# Tuning a minibinder against a bacterial dehydrogenase

The target is a bacterial dehydrogenase: MTDLYPNGFALVIGGSGGVGAAICHELVANNIPVLLTYNSNRERAERLVEALGGSEASVSCEQVTLQDLGTLNHAIDVGLAHHGRLHSVFIATGYDIPQSPISDVTPELWQRVMRSDAEGAFNAIHATLPHLREGGGGSYVHISSAGLLKYPPLDILSVAPKAAIEELIKGVAKEEGINNIRANSIAIGVIETGIFLRLKEQGVFDAAWIEGVKSALPLNRFGQPEEVAKMAVFLASNHAAYTTGQLIPVDGGFGV

The starting design is a 64-residue minibinder: GKEEVAKMISMLEEQLARLQEAEKEASESGTDDGRDDAEELQFLIAFVTYVLEEQRKKQAALNS

Predicted starting complex, target first:
């Protein structure tokens, strides 16, 4: 019996890299069919699909540009044709997050970032919400930032779109709860993935200072992508049925 | 005390510069893998920047 998730599929937007890929791994490990999206790196997405392809869970990928609703609607239609029901949407896109003092942010840069990131998340919800309703309910999980808890200097272009998306998540939770739709966000801290580890192994960084920096975290370590993925998959599952509208830190205690 | 905080600030500034150089190279690569690498480094840079700012506040308090 699969009490964790209904029959159907999970859509993982931005599922080809980083935390998104870890979410795909965790879903497949729970025998949940996955449609993951990529924007421009088809080869990486196809490598992930191949790596996951030994499981009983169906895994596929589709190209999605969130500013182009046609690509998003096409991906949703493909998933529905194969699986009948969309039940979970993970918004795990990489964000356009150039660092800048606020005083140096031009209106044009601000507009570009808000359109790519905040509008992109809105489009994801806009296109999927009718399908979650039609399937009898479901869940959103958005991968956000611990920067919402404690603002890091120079990080406004990362934090501001995520703040707008957080209010959108709360709004969906409040307005769509009657339709059996939940929506939550995860505020992630520093997560160790491939590039940092590769640079560390190559000797680009003096690793001794990293231990000192980690001591600023109550858990005295960075997180792993699997730790975020396990929380994301739990939040979308029936085991989290009374949790909605929340921003939940997975940040090693950074925010306290 | 004062010497430990000053040494930590100097070390963090040096390592932050190296992280920023790596992030710039990744973002300027023009590839999706480079963009993903840059985003990952940007989270680490933001955290190190936060730690550096806290040390600078501590230094200012010790000097007042």
């Amino acid at each position: 019996m699969t009490d964790l998730y209904p029959n159907g599929f999970a859509l993982v937007i931005g599922g080809s890299g980083g935390v998104g890929a870890a979410i795909c791994h965790e879903l497949v490990a729970n025998n949940i069919p996955v449609l993951l999206t990529y924007n421009s790196n088809r080869e990486r997405a196809e490598r992930l699909v191949e790596a996951l392809g030994g499981s009983e869970a169906s895994v596929s990928c589709e190209q999605v540009t969130l500013q182009d609703l046609g690509t998003l609607n096409h991906a949703i239609d493909v998933g529905l044709a194969h699986h009948g029901r969309l039940h979970s949407v993970f918004i795990a896109t990489g964000y356009d997050i150039p660092q800048s003092p606020i005083s140096d942010v031009t209106p044009e840069l601000w507009q570009r970032v808000m359109r790519s990131d905040a509008e992109g998340a809105f489009n994801a919800i806009h296109a999927t919400l009718p399908h979650l309703r039609e399937g009898g309910g479901g869940s959103y999980v958005h991968i956000s930032s611990a920067g919402l808890l404690k603002y890091p200097p120079l990080d406004i272009l990362s934090v501001a779109p995520k703040a707008a998306i957080e209010e959108l998540i709360k709004g969906v939770a409040k307005e769509e709860g009657i339709n059996n739709i939940r929506a939550n966000s995860i505020a992630i801290g520093v997560i160790e993935t491939g590039i940092f580890l590769r640079l560390k192994e190559q000797g680009v960084f003096d690793a001794a200072w990293i231990e000192g920096v980690k001591s600023a975290l109550p858990l005295n370590r960075f997180g792993q992508p699997e730790e975020v993925a396990k929380m994301a998959v739990f939040l979308a599952s029936n085991h989290a049925a009374y949790t909605t509208g929340q921003l939940i830190p997975v940040d090693g205690g950074f925010g306290v | 005390g004062k010497e430990e905080v000053a040494k930590m600030i100097s070390m963090l500034e040096e390592q932050l510069a190296r992280l920023q150089e790596a992030e710039k190279e990744a973002s300027e690569s023009g590839t999706d893998d480079g963009r993903d690498d840059a985003e990952e480094l940007q989270f680490l840079i933001a955290f190190v920047t936060y730690v550096l700012e806290e040390q600078r506040k501590k230094q200012a308090a010790l000097n007042s």

The target site has a hydrophobic region that includes Val190, Phe196, Phe205, Trp209, Phe222 and Phe254. Its polar residues include Ser40, Asn41, Arg44, Asp96 and Gln99, and a loop contributes Pro152 and Pro153. The binder's second helix supplies most of the interface, while its first helix meets target Phe205 and Trp209.

All structures and binding effects described here are computed, and experiments might show something different. Each candidate carries replacements in the binder and is compared with its parent, the best design up to that point.

## Aspartate in place of Arg18, leucine in place of Glu40

This pair is predicted to destabilize the complex, so the starting design remains the parent. In that design, binder Arg18 lies against target Phe205, and binder Glu40 hydrogen-bonds to target Thr193 and the nearby backbone. Leucine may fit poorly among these polar groups, but the candidate cannot be placed reliably, and either replacement could be responsible.

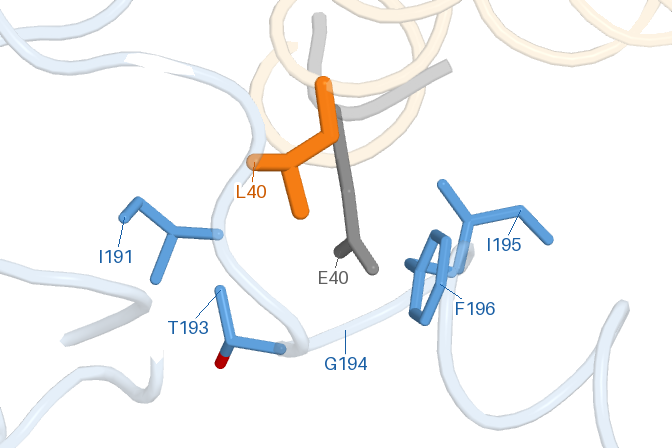
Leucine (orange) in place of binder Glu40 (gray), with target Thr193, Ile195 and Phe196 (blue). Throughout, dashed lines are the polar contacts of just the one model drawn; the text goes by what most predictions agree on, which may be fewer bonds.

## Glutamate in place of Gln15, serine in place of Glu53

Predicted stability is about the same, and the parent stays. Binder Glu15 still touches target Trp209, but loses the hydrogen bond to it and sits near the like charge of target Asp206. Binder Ser53 gives up contact with target Pro153. A new contact between binder Leu44 and target Phe205 may offset these costs.

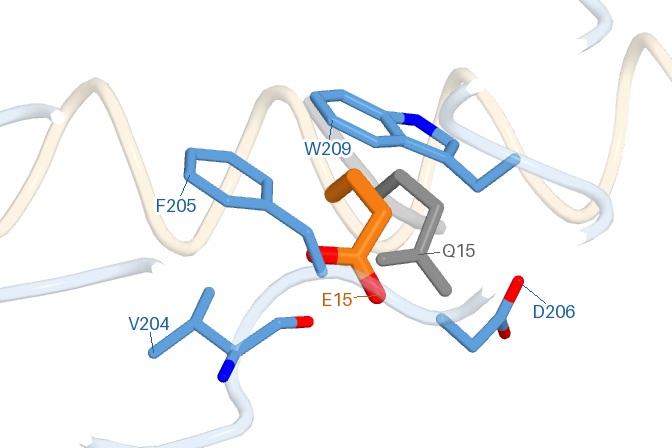
Glutamate in place of binder Gln15, with target Asp206 and Trp209.

## Histidine in place of Arg18, phenylalanine in place of Val51

These replacements leave the modelled stability essentially unchanged and are not kept. Binder Phe51 fits more closely against target Val213 and Ala216 than valine does. Binder His18, however, only grazes target Val204, whereas arginine rests on target Phe205. The gain and loss may cancel.

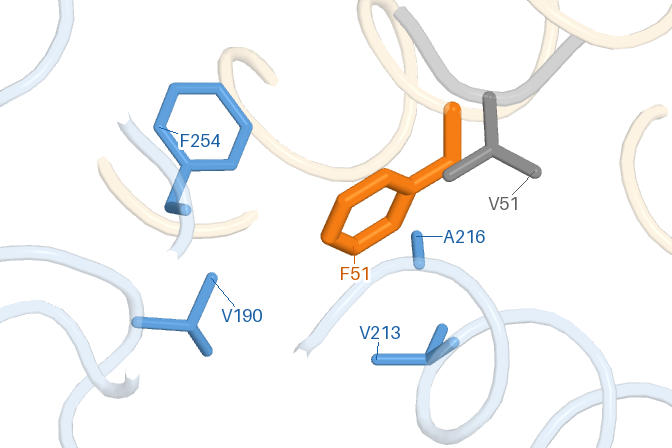
Phenylalanine in place of binder Val51, with target Val213 and Ala216.

## Arginine in place of both Leu44 and Phe47

The arginines are predicted to destabilize the complex and are dropped. In the parent, Leu44 meets target Phe196 and Phe222, while binder Phe47 nestles among target Val190, Val213, Leu217, Phe222 and Phe254. The candidate's position is uncertain, but burying charges against this oily surface is a likely penalty.

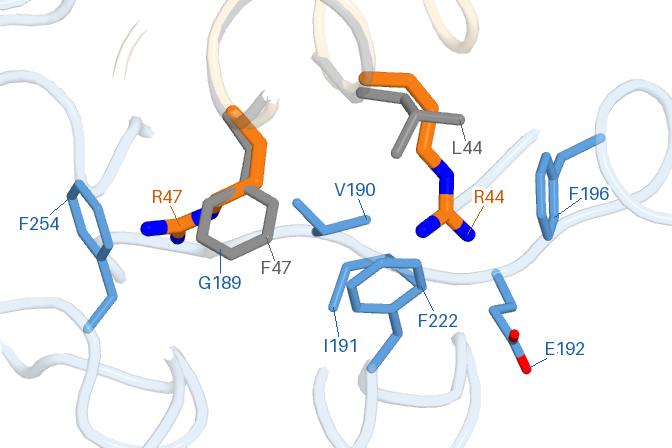
Arginine in place of binder Leu44 and Phe47, overlaid on the parent's pose, with target Val190, Phe196, Phe222 and Phe254.

## Histidine in place of Asp32, glutamine in place of Asp37

A less stable complex is predicted, so the parent stands. Binder Asp32 hydrogen-bonds to target Ser40 and the backbone of target Asn41, and binder Asp37 forms a salt bridge with target Arg198. Removing both carboxylates may weaken these links, though there is no dependable structure of the candidate to confirm it.

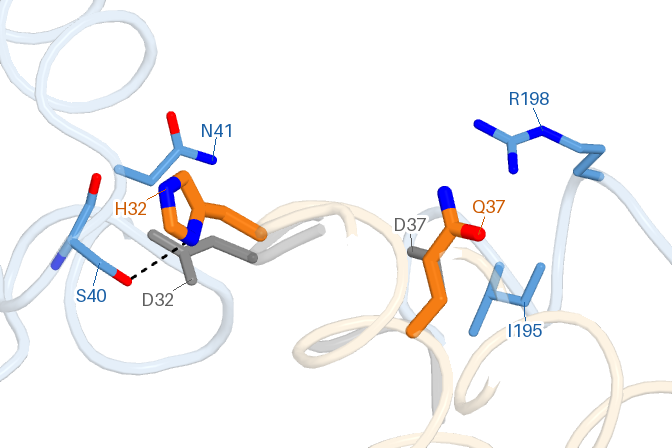
Histidine in place of binder Asp32 and glutamine in place of Asp37, with target Ser40, Asn41 and Arg198.

## Phenylalanine in place of Leu44

This replacement is predicted to be roughly neutral and is not adopted. The ring keeps leucine's contacts with target Phe196 and Phe222 and also reaches target Val190, Phe205 and Trp209. The pocket appears to accept a larger hydrophobic group, but touching more residues need not mean greater stability.

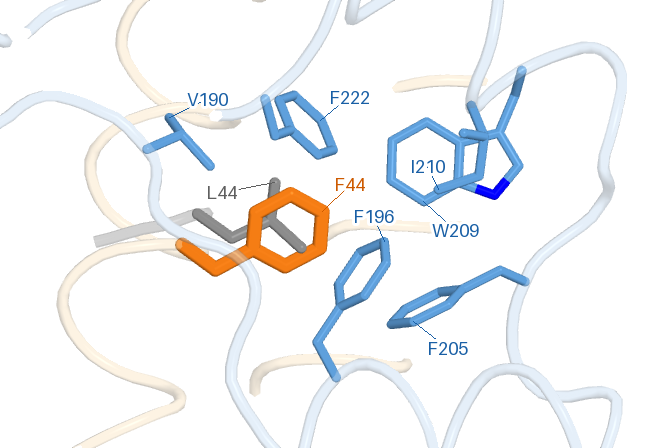
Phenylalanine in place of binder Leu44, with target Val190, Phe196, Phe205, Trp209 and Phe222.

## Aspartate in place of Glu40, methionine in place of Leu41

Computed stability hardly moves, and the parent is retained. The shorter binder Asp40 still touches target Thr193 but loses glutamate's hydrogen bonds, while binder Met41 preserves contact with target Ile195 and Leu199. Those bonds may be dispensable, or gains elsewhere, such as a hydrogen bond from binder Gln20 to target Gln99, may compensate.

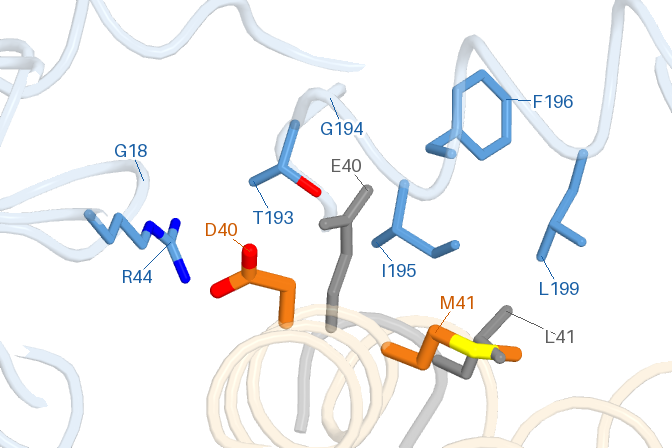
Aspartate in place of binder Glu40 and methionine in place of Leu41, with target Thr193, Ile195 and Leu199.

## Glutamine in place of Met11, glutamate in place of Leu44

Together these are predicted to destabilize the complex, and neither is kept. Both put polar groups where the parent has hydrophobic contacts: binder Met11 with target Trp209, and binder Leu44 with target Phe196 and Phe222. No reliable arrangement emerges. As with arginine, charge at binder position 44 is a plausible cause, though neither candidate isolates it.

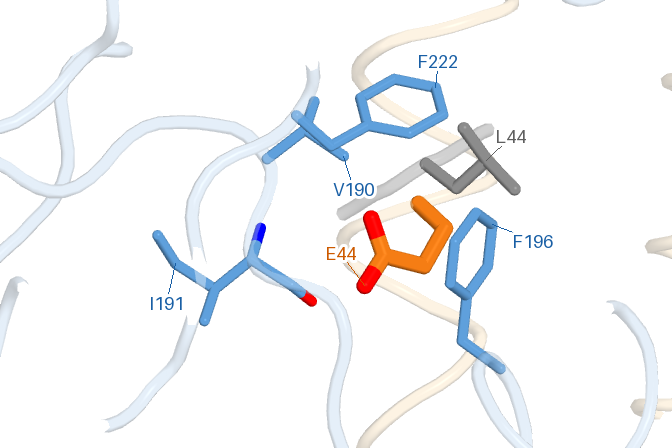
Glutamate in place of binder Leu44, with target Val190, Phe196 and Phe222.

## Leucine in place of Ile45, alanine in place of Glu53

This pair is predicted to stabilize the complex, and the candidate becomes the parent. Binder Leu45 touches target Gln99 more lightly than isoleucine does, and binder Ala53 keeps the contact with target Pro153. Binder Gln20 and Thr49 now hydrogen-bond to target Gln99, and binder Leu44 reaches target Phe205. Leucine and alanine both favor helices, which may help seat their neighbors.

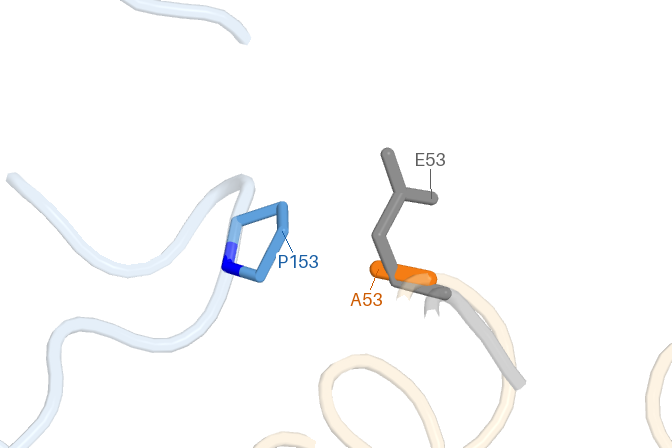
Alanine in place of binder Glu53, with target Pro153.

## Isoleucine in place of Leu45

Restoring isoleucine is predicted to destabilize the complex, so leucine stays. Either side chain only brushes target Gln99 here, but with isoleucine, binder Leu44 loses target Phe205 and binder Ser27 loses its hydrogen bond to target Asp96. This single replacement shows that leucine contributes in its own right, perhaps because isoleucine, branched next to the backbone, suits the helix less well.

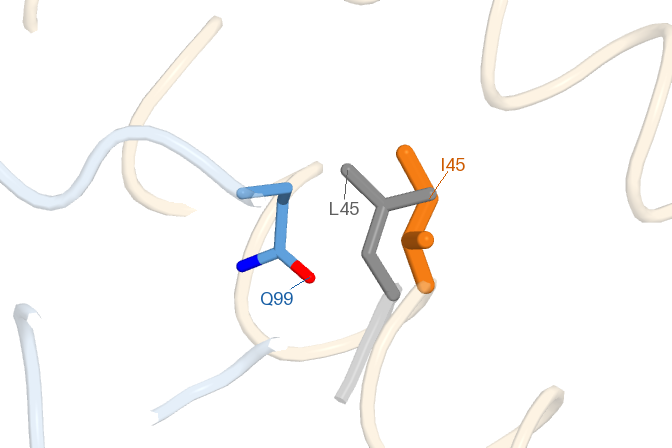
Isoleucine in place of binder Leu45, with target Gln99.

## Proline in place of Phe43

Proline is predicted to stabilize the complex greatly and is carried forward. Binder Phe43 lies against target Ser145 and Ile188, whereas proline only skims target Gly189 and Val190. Binder Glu40 gains a hydrogen bond to the backbone of target Gly18 and loses its packing against target Ile195.

Proline usually disrupts helices, and these contacts do not explain so large a gain. Removing a bulky ring or bending the helix may allow a better overall fit.

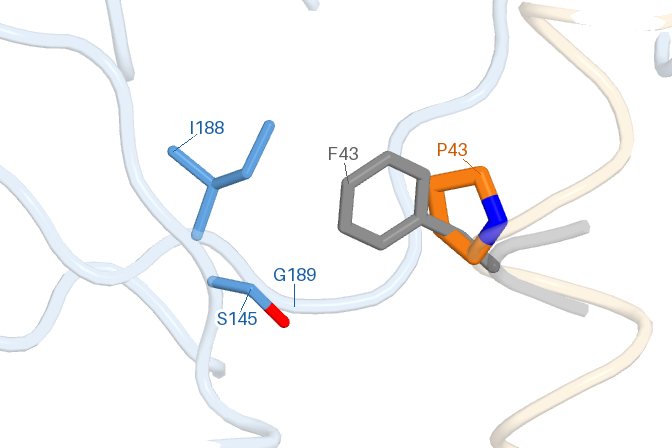
Proline in place of binder Phe43, with target Ser145, Ile188 and Gly189.

## Phenylalanine in place of both Ser27 and Gln42

The prediction is a destabilized complex, and the parent is unchanged. Both original side chains hydrogen-bond to target Asp96, which phenylalanine cannot do. Binder Phe27 finds no consistent partner, and binder Phe42 meets target Asp155 and Ser158. Placing a ring against these polar residues probably does not repay the lost bonds.

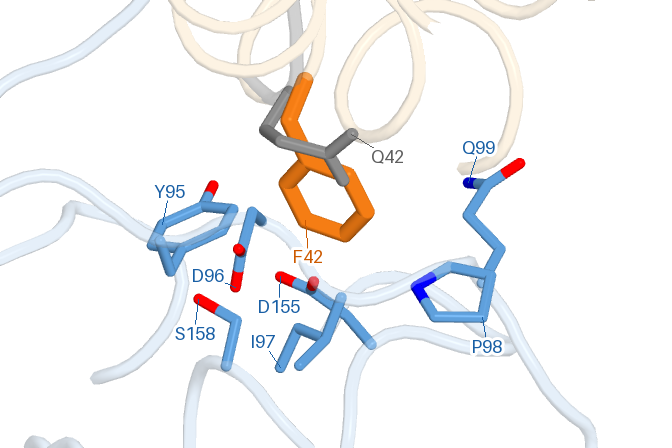
Phenylalanine in place of binder Gln42, with target Asp96, Asp155 and Ser158.

## Lysine in place of Glu23, valine in place of Glu39

These replacements are predicted to stabilize the complex, giving a new parent. Binder Glu23 sits near the like charge of target Asp96; lysine instead forms a salt bridge there and hydrogen-bonds to the backbone of target Ile97. Binder Val39 keeps the contacts with target Gly94, Tyr95 and Asp96 while removing another negative charge. Better charge matching is the likely explanation, although each replacement's share is unknown.

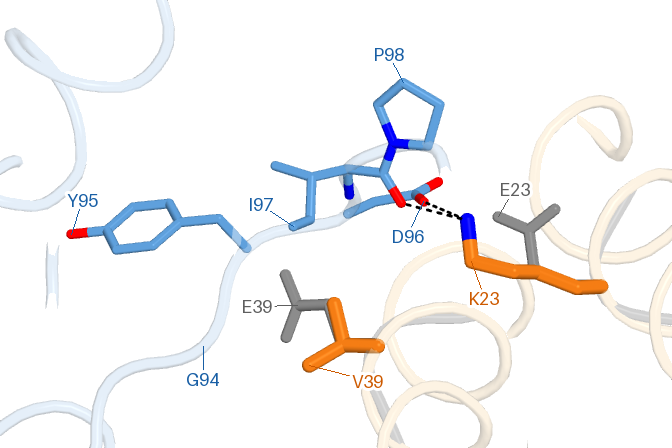
Lysine in place of binder Glu23 and valine in place of Glu39, with target Gly94, Tyr95, Asp96 and Ile97.

## Phenylalanine in place of Leu41, valine in place of Thr49

The modelled complex is destabilized, and this candidate is set aside. Binder Val49 still meets target Pro153 and Leu154 but lacks the hydroxyl that bonds to target Gln99. Binder Phe41 retains target Ile195 and Leu199, while binder Leu19 and Leu44 lose target Phe205 and Val190, respectively. Either the missing bond or the added bulk could account for the result.

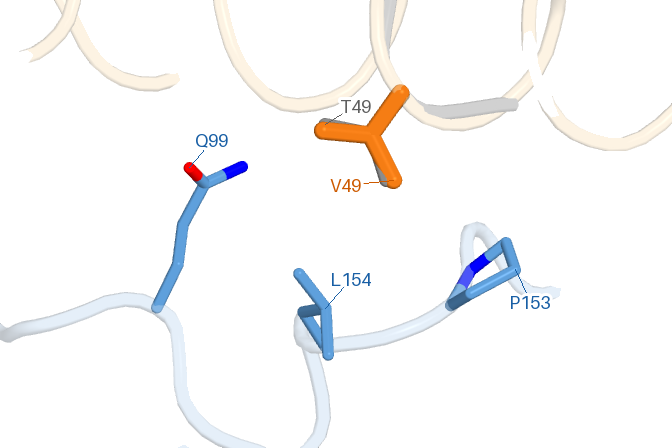
Valine in place of binder Thr49, with target Gln99, Pro153 and Leu154.

## Phenylalanine in place of Val39, valine in place of Phe47

This exchange is predicted to destabilize the complex severely and is discarded. Binder Val47 cannot reach target Leu217 and Phe222 as the ring does, and binder Leu44 also loses target Phe222. Binder Phe39 keeps target Gly94 and Tyr95 but loses Asp96. An underfilled hydrophobic pocket is a reasonable suspect, though the larger residue at binder position 39 may also contribute.

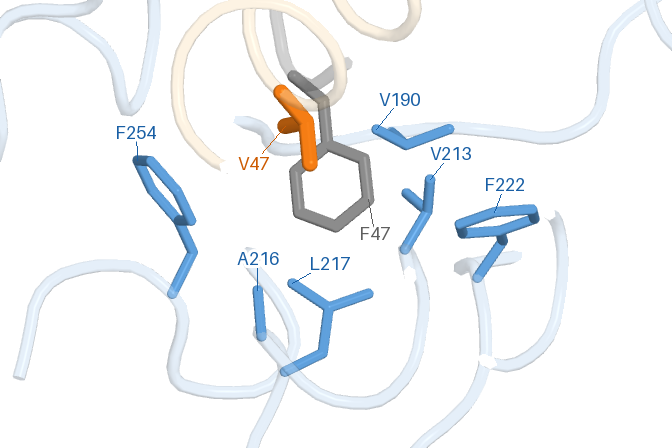
Valine in place of binder Phe47, with target Val190, Val213, Leu217, Phe222 and Phe254.

## Valine in place of Arg35, phenylalanine in place of Leu45

Strong destabilization is predicted, so the parent remains. Binder Arg35 only grazes target Ser40 and Asp96, whereas valine contacts target Asn39, Thr93 and Tyr95, and its backbone hydrogen-bonds to that of target Gly94. Binder Phe45 presses more closely on target Gln99, which loses its bond to binder Thr49. The added contacts do not explain the drop and may reflect a less favorable seating of the binder.

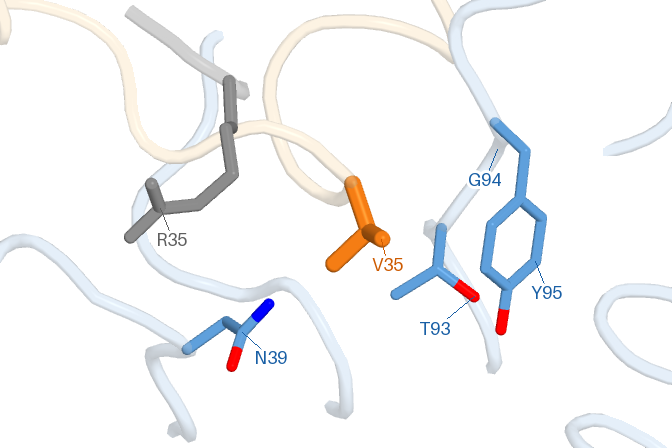
Valine in place of binder Arg35, with the parent overlaid on the new pose beside target Asn39, Thr93, Gly94 and Tyr95.

## Phenylalanine in place of Leu19, glycine in place of Tyr50

The pair is predicted to destabilize the complex and is not kept. Binder Phe19 extends leucine's contact with target Phe205 to target Val204 and Trp209. Binder Tyr50, however, covers target Lys150, Pro152 and Phe254, while glycine makes only glancing contact with target Pro152 and Pro153. Losing the ring and loosening the helix may outweigh any gain.

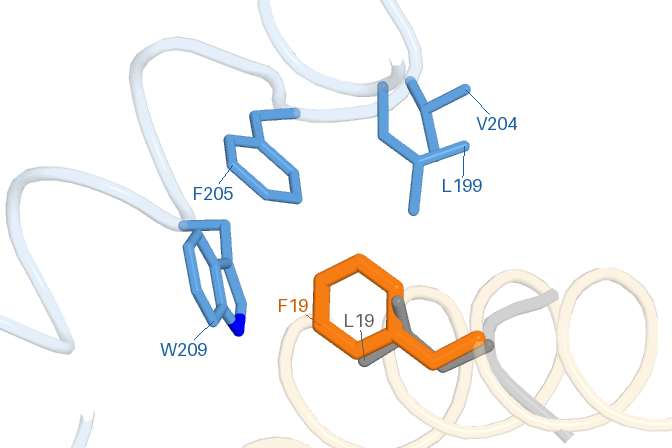
Phenylalanine in place of binder Leu19, with target Val204, Phe205 and Trp209.

## The best design and what the target wants

The best design is the candidate that adds Lys23 and Val39 to Pro43, Leu45 and Ala53. Its complex is predicted to be far more stable than that of the starting design, and its interface is modelled with confidence.

Its sequence is: GKEEVAKMISMLEEQLARLQEAKKEASESGTDDGRDDAVELQPLLAFVTYVLAEQRKKQAALNS

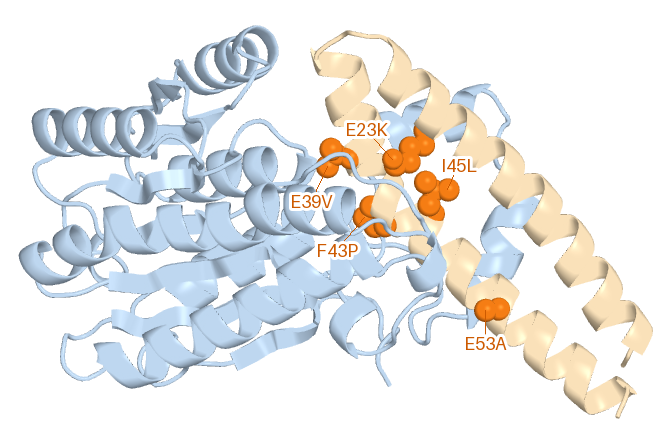
The final complex, with the target pale blue, the binder pale orange and side chains that differ from the start as orange spheres.

The predictions favor a hydrophobic center, with a large ring at binder position 47 and leucine or phenylalanine at 44, facing the region around target Val190 and Phe222. Binder Met11, Leu19, Leu41 and Tyr50 extend this packing. They also favor proline over phenylalanine at binder position 43 and leucine over isoleucine at 45, although both make little direct contact.

Around that center, the predictions favor matched polar groups. Binder Asp32, Asp37 and Glu40 pair with target Ser40, Arg198 and Thr193, respectively, and binder Thr49 offers a hydroxyl to target Gln99. Near target Asp96, the preferred binder has lysine at 23, a small uncharged residue at 39 and hydrogen-bonding side chains at 27 and 42.

The evidence on what to avoid comes mostly from paired replacements and is less certain for any one position. It argues against charge at binder positions 44 and 47, small residues at 47 and 50, acidic side chains at 23 and 39, and aromatic rings that displace hydrogen bonds to target Asp96 or Gln99.